Side-chain changes in a minibinder against a DUF2795 protein

The target was a bacterial DUF2795 domain-containing protein.

Target sequence: MATVNPIQVQKFLSGMDYPASKEEIVTHAQSQGADDKVMQTLQQLPDESFQTPADVSQAIGRIE

Starting binder sequence: SEREIKKKLVEVFRRLIDEGKRTGEFSSSFLKSLESIEYAISYVVNTDDDTSVDDVILVILNFMKSMSENEQRIVLRALRQVL

The two are predicted to dock like this:
């Protein structure tokens, strides 16, 4: 399975206000123009509240 | 070269992480952020991805928004060692 570049993921999450839900993260990334691969990865995040960008990155690492 | 700058960034963040773990002086939140940054830059280096140094720096700045002012100064000092 191809992995996503974590720098690109975080680039599309620039400007997020934390804490943020999965839904808010997905919505924000979509509004920033994230491609299908990044969006597919973010949609696999657990349905929880993320306190920092690091928490999001850590969760993505567990999916891949 | 940009690749060498990225490699130096990985090394600098690794040293910060090691120092924080050794001293116990960094919060768990700050360590998690440093580890996430190091992992992300290592990914770009190890996969020979064409992500620019500018994009790497912008992402680091985004991580810093969740840090205290003192933590931000620590990261900025580390960046000055490379840039």
């Amino acid at each position: 399975m191809a992995t996503v570049n974590p720098i690109q993921v975080q680039k599309f999450l620039s400007g997020m206000d934390y804490p943020a839900s999965k839904e808010e993260i997905v919505t924000h990334a979509q509004s920033q123009g994230a491609d299908d691969k990044v969006m597919q990865t973010l949609q696999q995040l657990p349905d929880e509240s993320f306190q920092t960008p690091a928490d999001v990155s850590q969760a993505i690492g567990r999916i891949e | 070269s940009e690749r060498e700058i990225k490699k130096k960034l990985v090394e600098v963040f690794r040293r910060l992480i090691d120092e924080g773990k050794r001293t116990g002086e960094f919060s768990s939140s700050f360590l998690k952020s440093l580890e996430s940054i190091e992992y992300a830059i290592s990914y770009v280096v190890n996969t020979d991805d064409d992500t620019s140094v500018d994009d790497v720096i912008l992402v680091i700045l985004n991580f810093m928004k969740s840090m205290s002012e003192n933590e931000q100064r620590i990261v900025l000092r580390a960046l000055r060692q490379v840039l």

None of these binders was made or assayed; all structures and effects on binding are predictions.

The first variant was T51L, in the loop between the binder's second and third helices, where the threonine hydrogen-bonded to target N5 and lay against I7. Binding with T51L was predicted to worsen sharply, and the starting design was retained. Leucine still reached target I7 but could not make the hydrogen bond, and binder A40, D55 and V59 each lost some packing. The small polar side chain probably helped seat the surrounding interface.

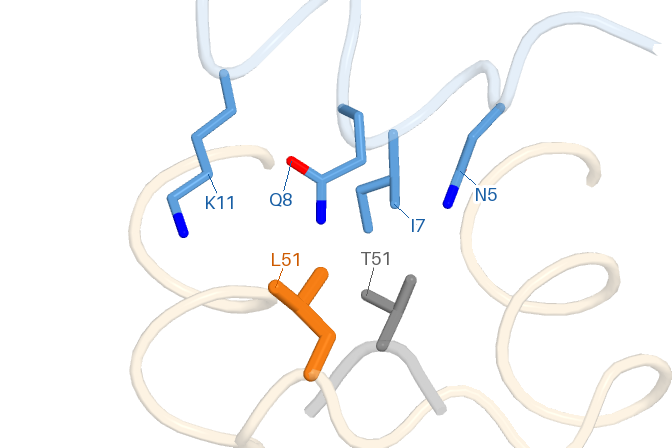
T51L, with the old side chain in gray, the new one in orange, and target N5, I7, Q8 and K11 in blue. In every panel, a dashed line is a polar contact in that particular model; the text follows the consensus of the predictions, so the two can differ.

F63Y added a hydroxyl to a ring on binder helix 3 that rested on target Q10, P53 and A54. Predicted target engagement improved, and this became the best design so far. Tyrosine preserved the packing and added a hydrogen bond to target S57, the likely source of the gain. Next door, binder N62 also picked up target S14 and the backbone of G15.

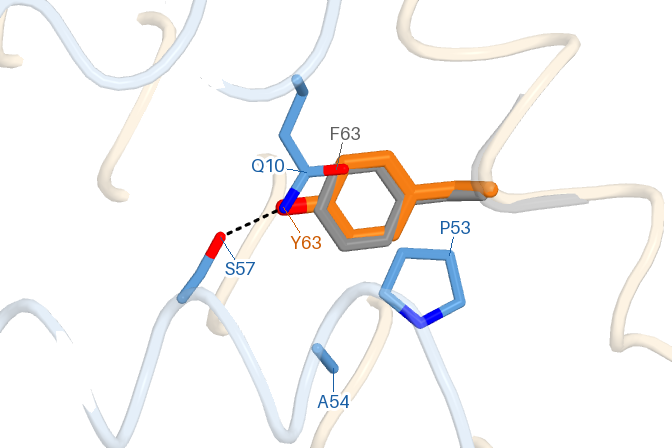
F63Y among target Q10, P53, A54 and S57.

Further along helix 3, K65R replaced a lysine that only grazed target G15. Relative to the best design so far, it seemed to favor complex formation in the model, and it was carried forward. Arginine lay against target G15, hydrogen-bonded to the M16 backbone and formed a salt bridge with D17. Its long reach and broad guanidinium group apparently suited this target loop.

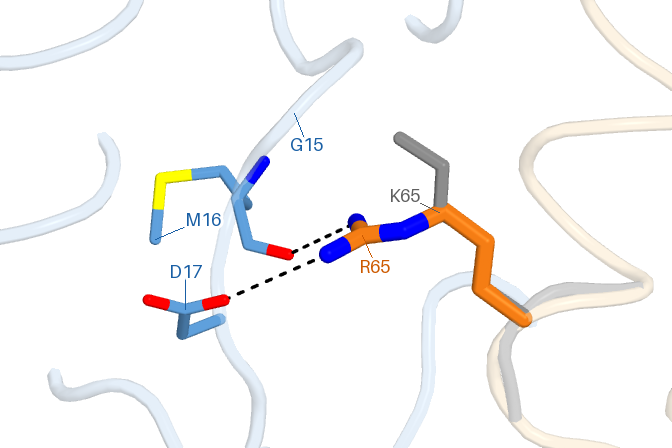
K65R beside target G15, M16 and D17.

Y39K exchanged a helix 2 tyrosine, which leaned on target P6, for lysine. With the binder carrying Y39K, affinity was expected to hold about steady, and the mutation was not adopted. Lysine found no lasting partner on the target, suggesting that the tyrosine's contact had been worth little.

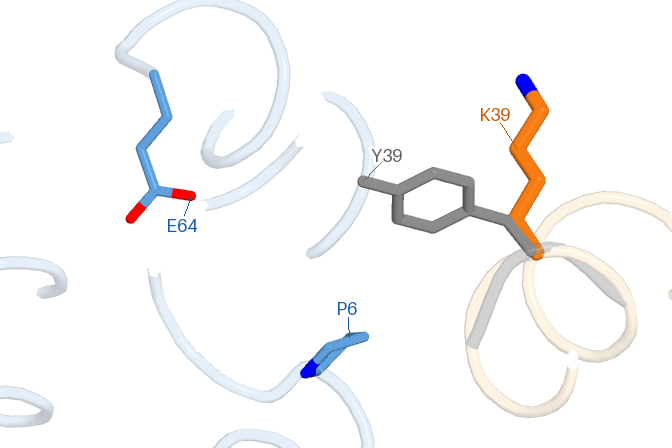
Y39K with target P6 and E64.

N62F put a ring on helix 3 where asparagine had touched target S14 and hydrogen-bonded to the G15 backbone. The variant's modelled grip loosened, so N62 stayed. Phenylalanine still met target S14, but the hydrogen bond disappeared, as did the packing of binder R65 against target G15. An exposed stretch of backbone was probably better served by an amide than by a nonpolar ring.

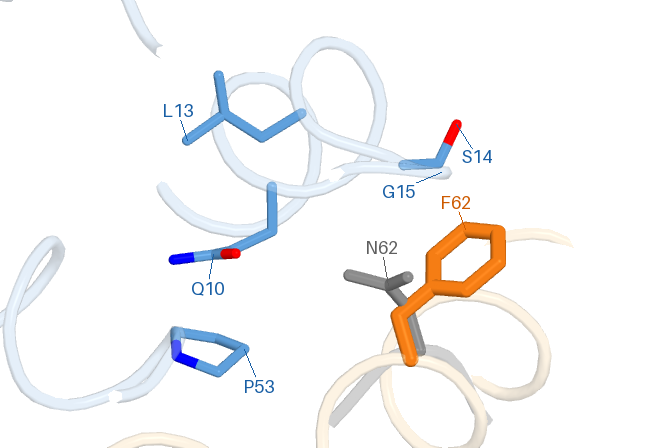
N62F near target Q10, L13, S14, G15 and P53.

Y43N/T51I changed two binder residues around target N5. On helix 2, Y43 had covered target N5 and P6 and hydrogen-bonded to the T3 backbone, while binder T51 had bonded to N5 and touched I7. Binding was predicted to worsen greatly, and neither mutation was kept. The asparagine bonded to target N5 and touched P6, and the isoleucine met N5, I7 and Q8. These contacts apparently could not replace the ring, the threonine hydroxyl or both.

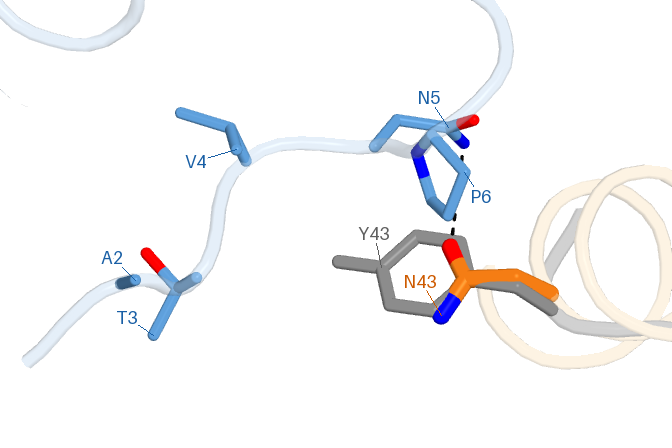
Y43N, from Y43N/T51I, with target A2 through P6.

Y43N was then tried alone, removing the same ring from target T3, N5 and P6 while leaving binder T51 in place. Computed engagement fell far below that of the best design so far, so the tyrosine stayed. Asparagine touched only target P6, and a new hydrogen bond from binder T51 to target Q8 did not compensate. This mutation was therefore enough for a large predicted loss, probably because it uncovered the target's N-terminal segment.

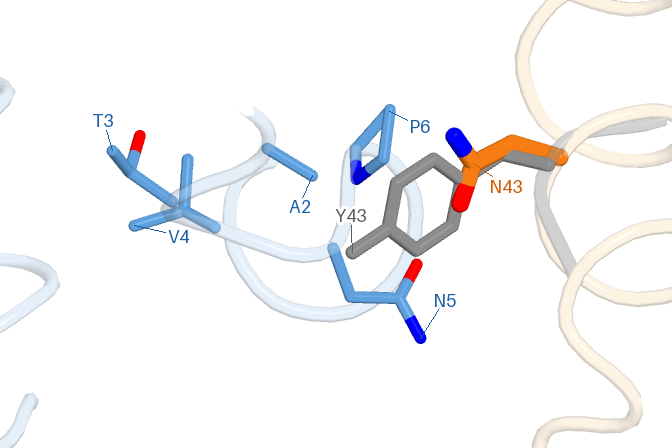
The single mutation Y43N with target A2 through P6.

Y43E/D55E replaced that tyrosine with glutamate and lengthened binder D55, a helix 3 residue that lay against target K11 and formed a salt bridge with it. In the model, the pair strongly disfavored complex formation and was dropped. Binder E55 retained the salt bridge, but E43 scarcely reached target N5. Binder A40 lost target P6 and binder T51 lost its bond to N5, although binder D49 gained one to Q8. The missing ring was a plausible cause, but neither mutation was isolated.

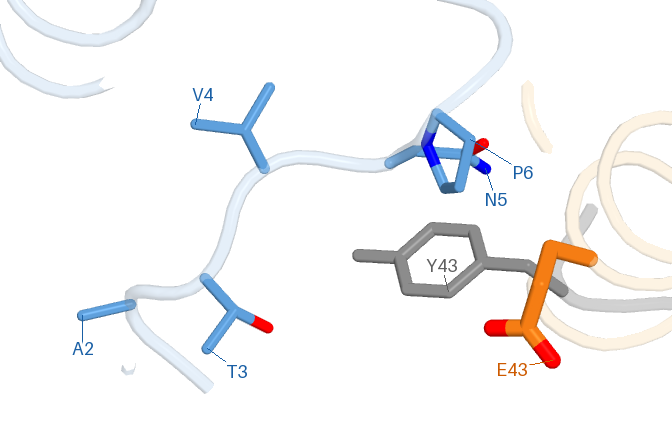
Y43E, from Y43E/D55E, with target A2 through P6.

Y43W/S66T enlarged the ring over target N5 and P6 and added a methyl group to a helix 3 serine that touched target T52. With both mutations, affinity was expected to rise, and they joined F63Y and K65R in the best design so far. Tryptophan gave up the bond to target T3 but spread across V4, N5 and P6, while threonine reached target Y18 and P53 as well as T52. Broader packing at either site could have explained the gain.

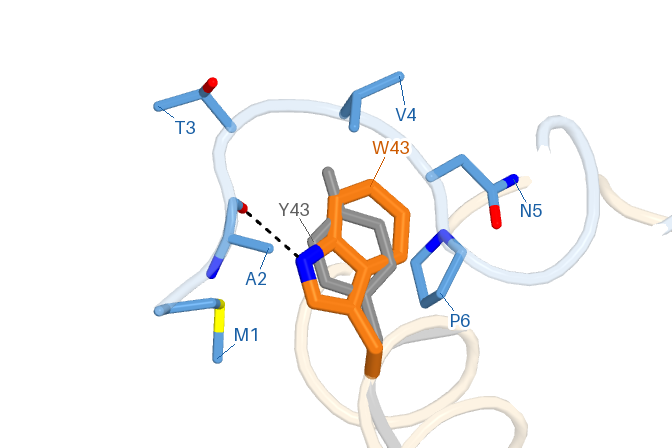
Y43W, from Y43W/S66T, with target M1 through P6.

W43S swapped the new tryptophan, lying across target V4, N5 and P6, for serine. The predicted grip loosened considerably, and W43 was retained. Serine reached only target P6, and binder T51 lost its hydrogen bond to N5. As with asparagine, a small polar group seemed unable to stand in for a broad aromatic face.

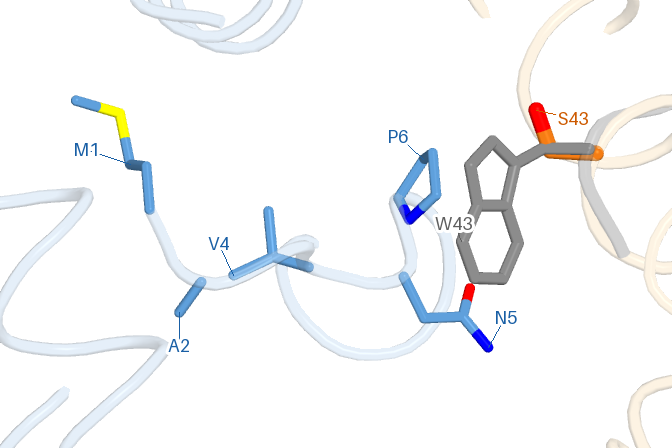
W43S with target M1, A2, V4, N5 and P6.

Y39P placed proline in helix 2, at the tyrosine that touched target P6. Binding with Y39P was predicted to hold, and the best design so far was unchanged. Proline made no persistent target contact, and binder W43 slipped off target V4. Proline often disturbs a helix, so the tolerance was surprising, but it agreed with Y39K in suggesting that this ring was dispensable.

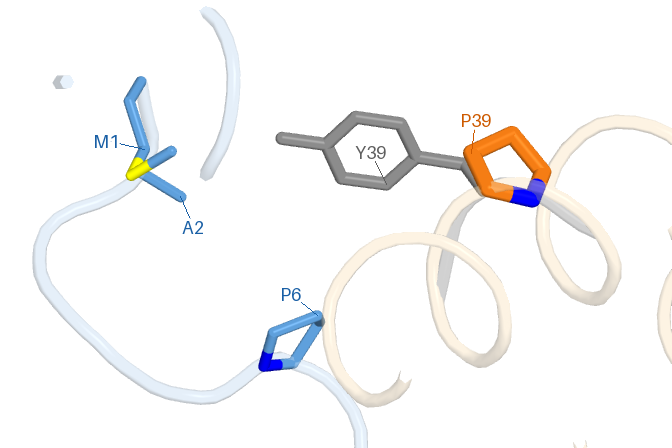
Y39P with target M1, A2 and P6.

I41S/T51I altered a helix 2 isoleucine that just brushed target I7, along with the loop threonine bonded to target N5. Computed engagement was much reduced, and the pair was set aside. Serine had no stable target contact, and the new isoleucine touched target I7 and Q8 without bonding to N5. Binder W43 also lost target V4. The missing hydrogen bond echoed T51L, though removing I41 might also have weakened the binder's own packing.

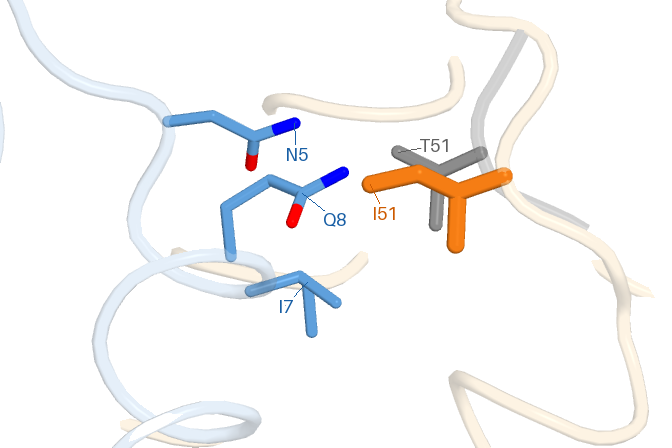
T51I, from I41S/T51I, with target N5, I7 and Q8.

In the same binder loop, D49E lengthened an aspartate that also hydrogen-bonded to target N5. The mutation seemed to leave modelled complex formation unaffected and was not taken up. Glutamate only skimmed N5, so this hydrogen bond appeared less important than the one from binder T51.

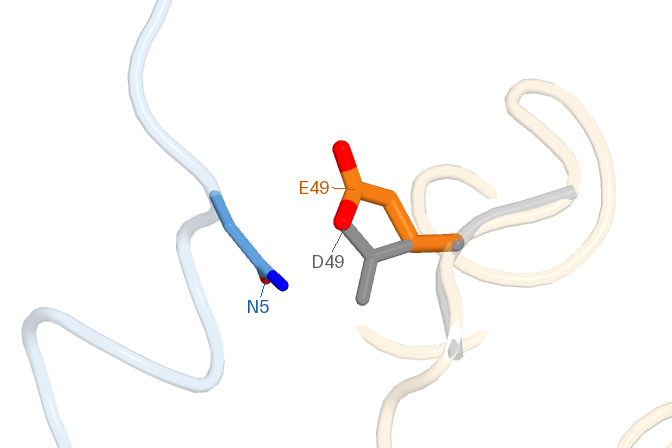
D49E beside target N5.

N46T/Y63H combined a mutation at a helix 2 site lacking regular target contact with replacement of the tyrosine that sat on target Q10, P53 and A54 and bonded to S57. Expected affinity fell, and neither was kept. Binder T46 remained uninvolved, while histidine preserved the ring packing but missed target S57. Binder K32 also lost a hydrogen bond to target Q58, and binder V59 lost target K11. The contacts pointed toward Y63H, without excluding an effect of N46T.

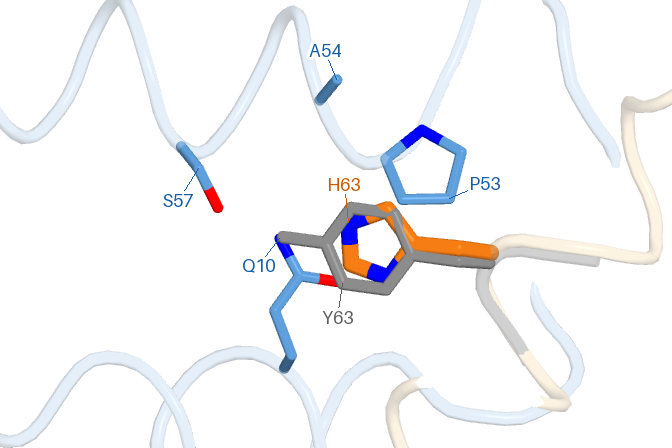
Y63H, from N46T/Y63H, with target Q10, P53, A54 and S57.

Y63E put a carboxylate in place of that same tyrosine ring. The variant's computed grip loosened greatly, so Y63 stayed. Glutamate touched target P53 and A54 and bonded to the A54 backbone, but lost Q10 and S57, and binder V59 again parted from target K11. The site seemed to prefer a ring that could fill it while delivering a hydroxyl to S57, and partly burying a charge may have added a cost.

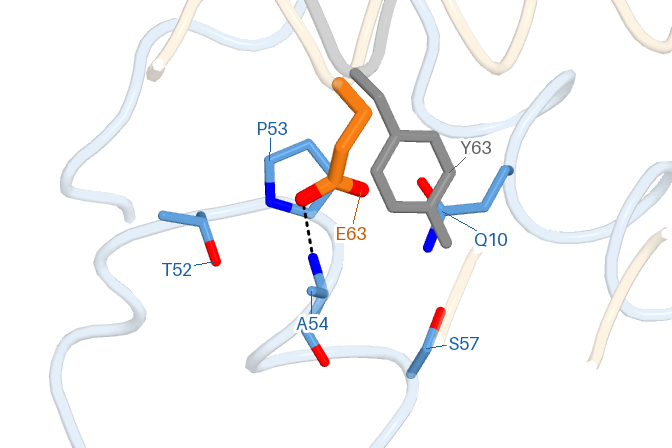
Y63E with target Q10, T52, P53, A54 and S57.

T51Y/T66A changed the loop threonine at target N5 and I7 and the helix 3 threonine at target Y18, T52 and P53. Binding was predicted to worsen markedly, and both threonines were retained. Tyrosine touched only target I7, and alanine only T52. Binder D55 let go of target K11 and binder W43 of V4, although binder N62 gained a hydrogen bond to Q10. Bulk in the loop and lost packing on helix 3 could both have contributed.

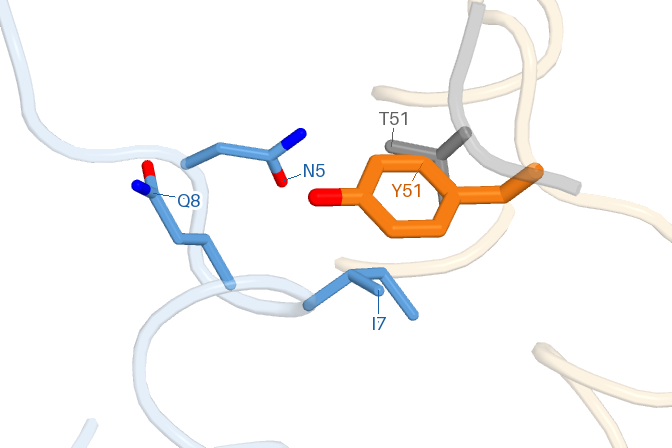
T51Y, from T51Y/T66A, with target N5, I7 and Q8.

K32H/W43I lay entirely on helix 2. The lysine had touched target A54, hydrogen-bonded to Q58 and formed a salt bridge with target D55, while the tryptophan had covered V4, N5 and P6. Predicted engagement dropped steeply, and the variant was discarded. Histidine still met target A54 and Q58, but lost the Q58 bond and traded the salt bridge for a hydrogen bond. Isoleucine reached only P6, and binder T51 gained a bond to target Q8. The result resembled other losses of the ring at 43, leaving the cost of K32H unknown.

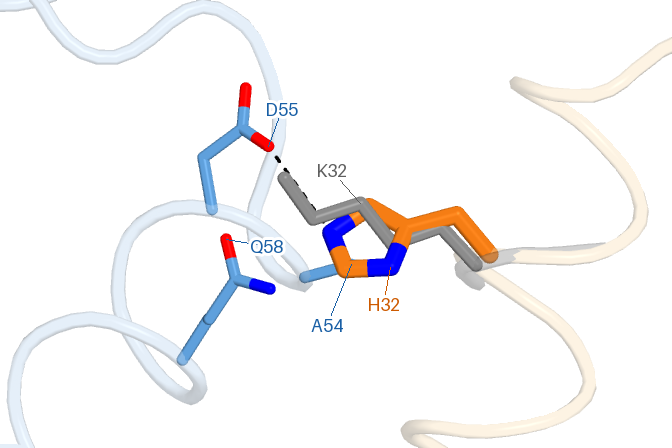
K32H, from K32H/W43I, with target A54, D55 and Q58.

S29R extended a helix 2 serine that hardly reached target T52. Relative to the best design so far, it seemed to make little difference to predicted complex formation and was not carried forward. Arginine did settle against T52, but it found no salt bridge, and the extra contact apparently added little.

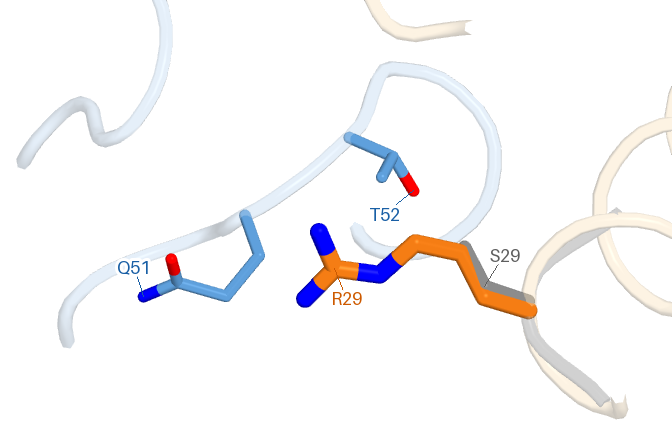
S29R beside target Q51 and T52.

V44K/R65K put lysine in place of a helix 2 valine resting on target I7 and of the arginine engaging target G15, M16 and D17. With this pair, affinity was expected to fall, and neither mutation was adopted. Binder K44 made no sustained target contact, while K65 bonded to the backbone of target G15 and M16 but lacked the D17 salt bridge. Binder D49 also lost its bond to target N5. Undoing K65R probably contributed, and the lost hydrophobic contact may have too.

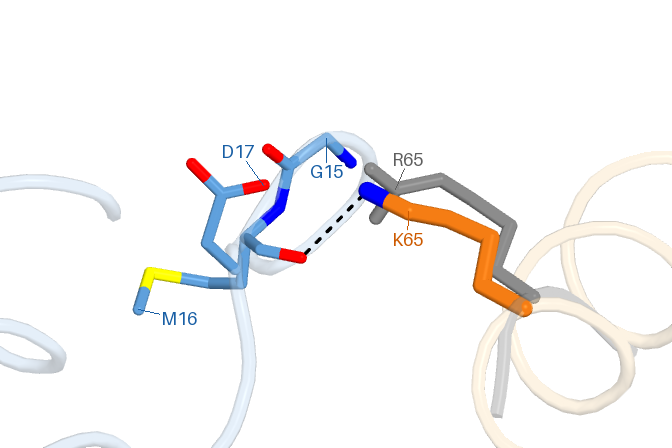
R65K, from V44K/R65K, with target G15, M16 and D17.

The best design overall was Y43W/F63Y/K65R/S66T, which was predicted to bind far better than the start, with a confidently modelled interface.

Final binder sequence: SEREIKKKLVEVFRRLIDEGKRTGEFSSSFLKSLESIEYAISWVVNTDDDTSVDDVILVILNYMRTMSENEQRIVLRALRQVL

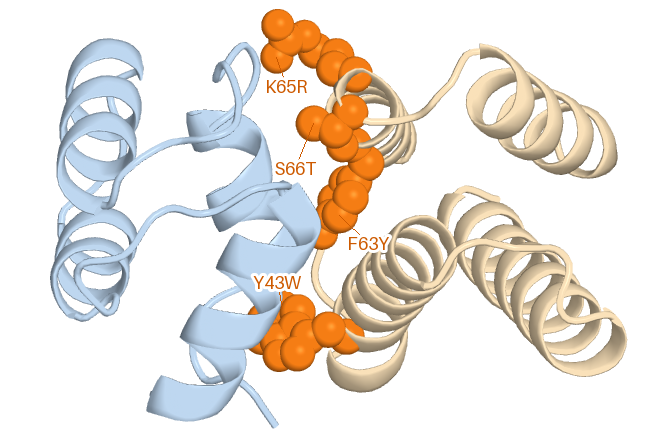
The final complex, with the target in pale blue, the binder in pale orange and the side chains that differ from the start as orange spheres.

Against this target, the predictions favored aromatic anchors at binder positions 43 and 63: a large ring over target V4, N5 and P6, and a tyrosine lying on Q10, P53 and A54 with its hydroxyl at S57. Along the target loop from S14 to D17, they favored binder N62 and R65, which offered backbone hydrogen bonds and a salt bridge. They also favored threonine at binder position 51, small enough to fit beside target I7 while bonding to N5.

Binder T66 near target Y18 and P53, V44 on target I7, and the salt bridges from binder K32 and D55 all belonged to the preferred interface, though none was varied alone. Binder positions 29, 39 and 49 tolerated the mutations tried. The changes to avoid, by these predictions, were removing either aromatic anchor and putting larger, more hydrophobic side chains in place of the hydrogen-bonding ones at 51 and 62.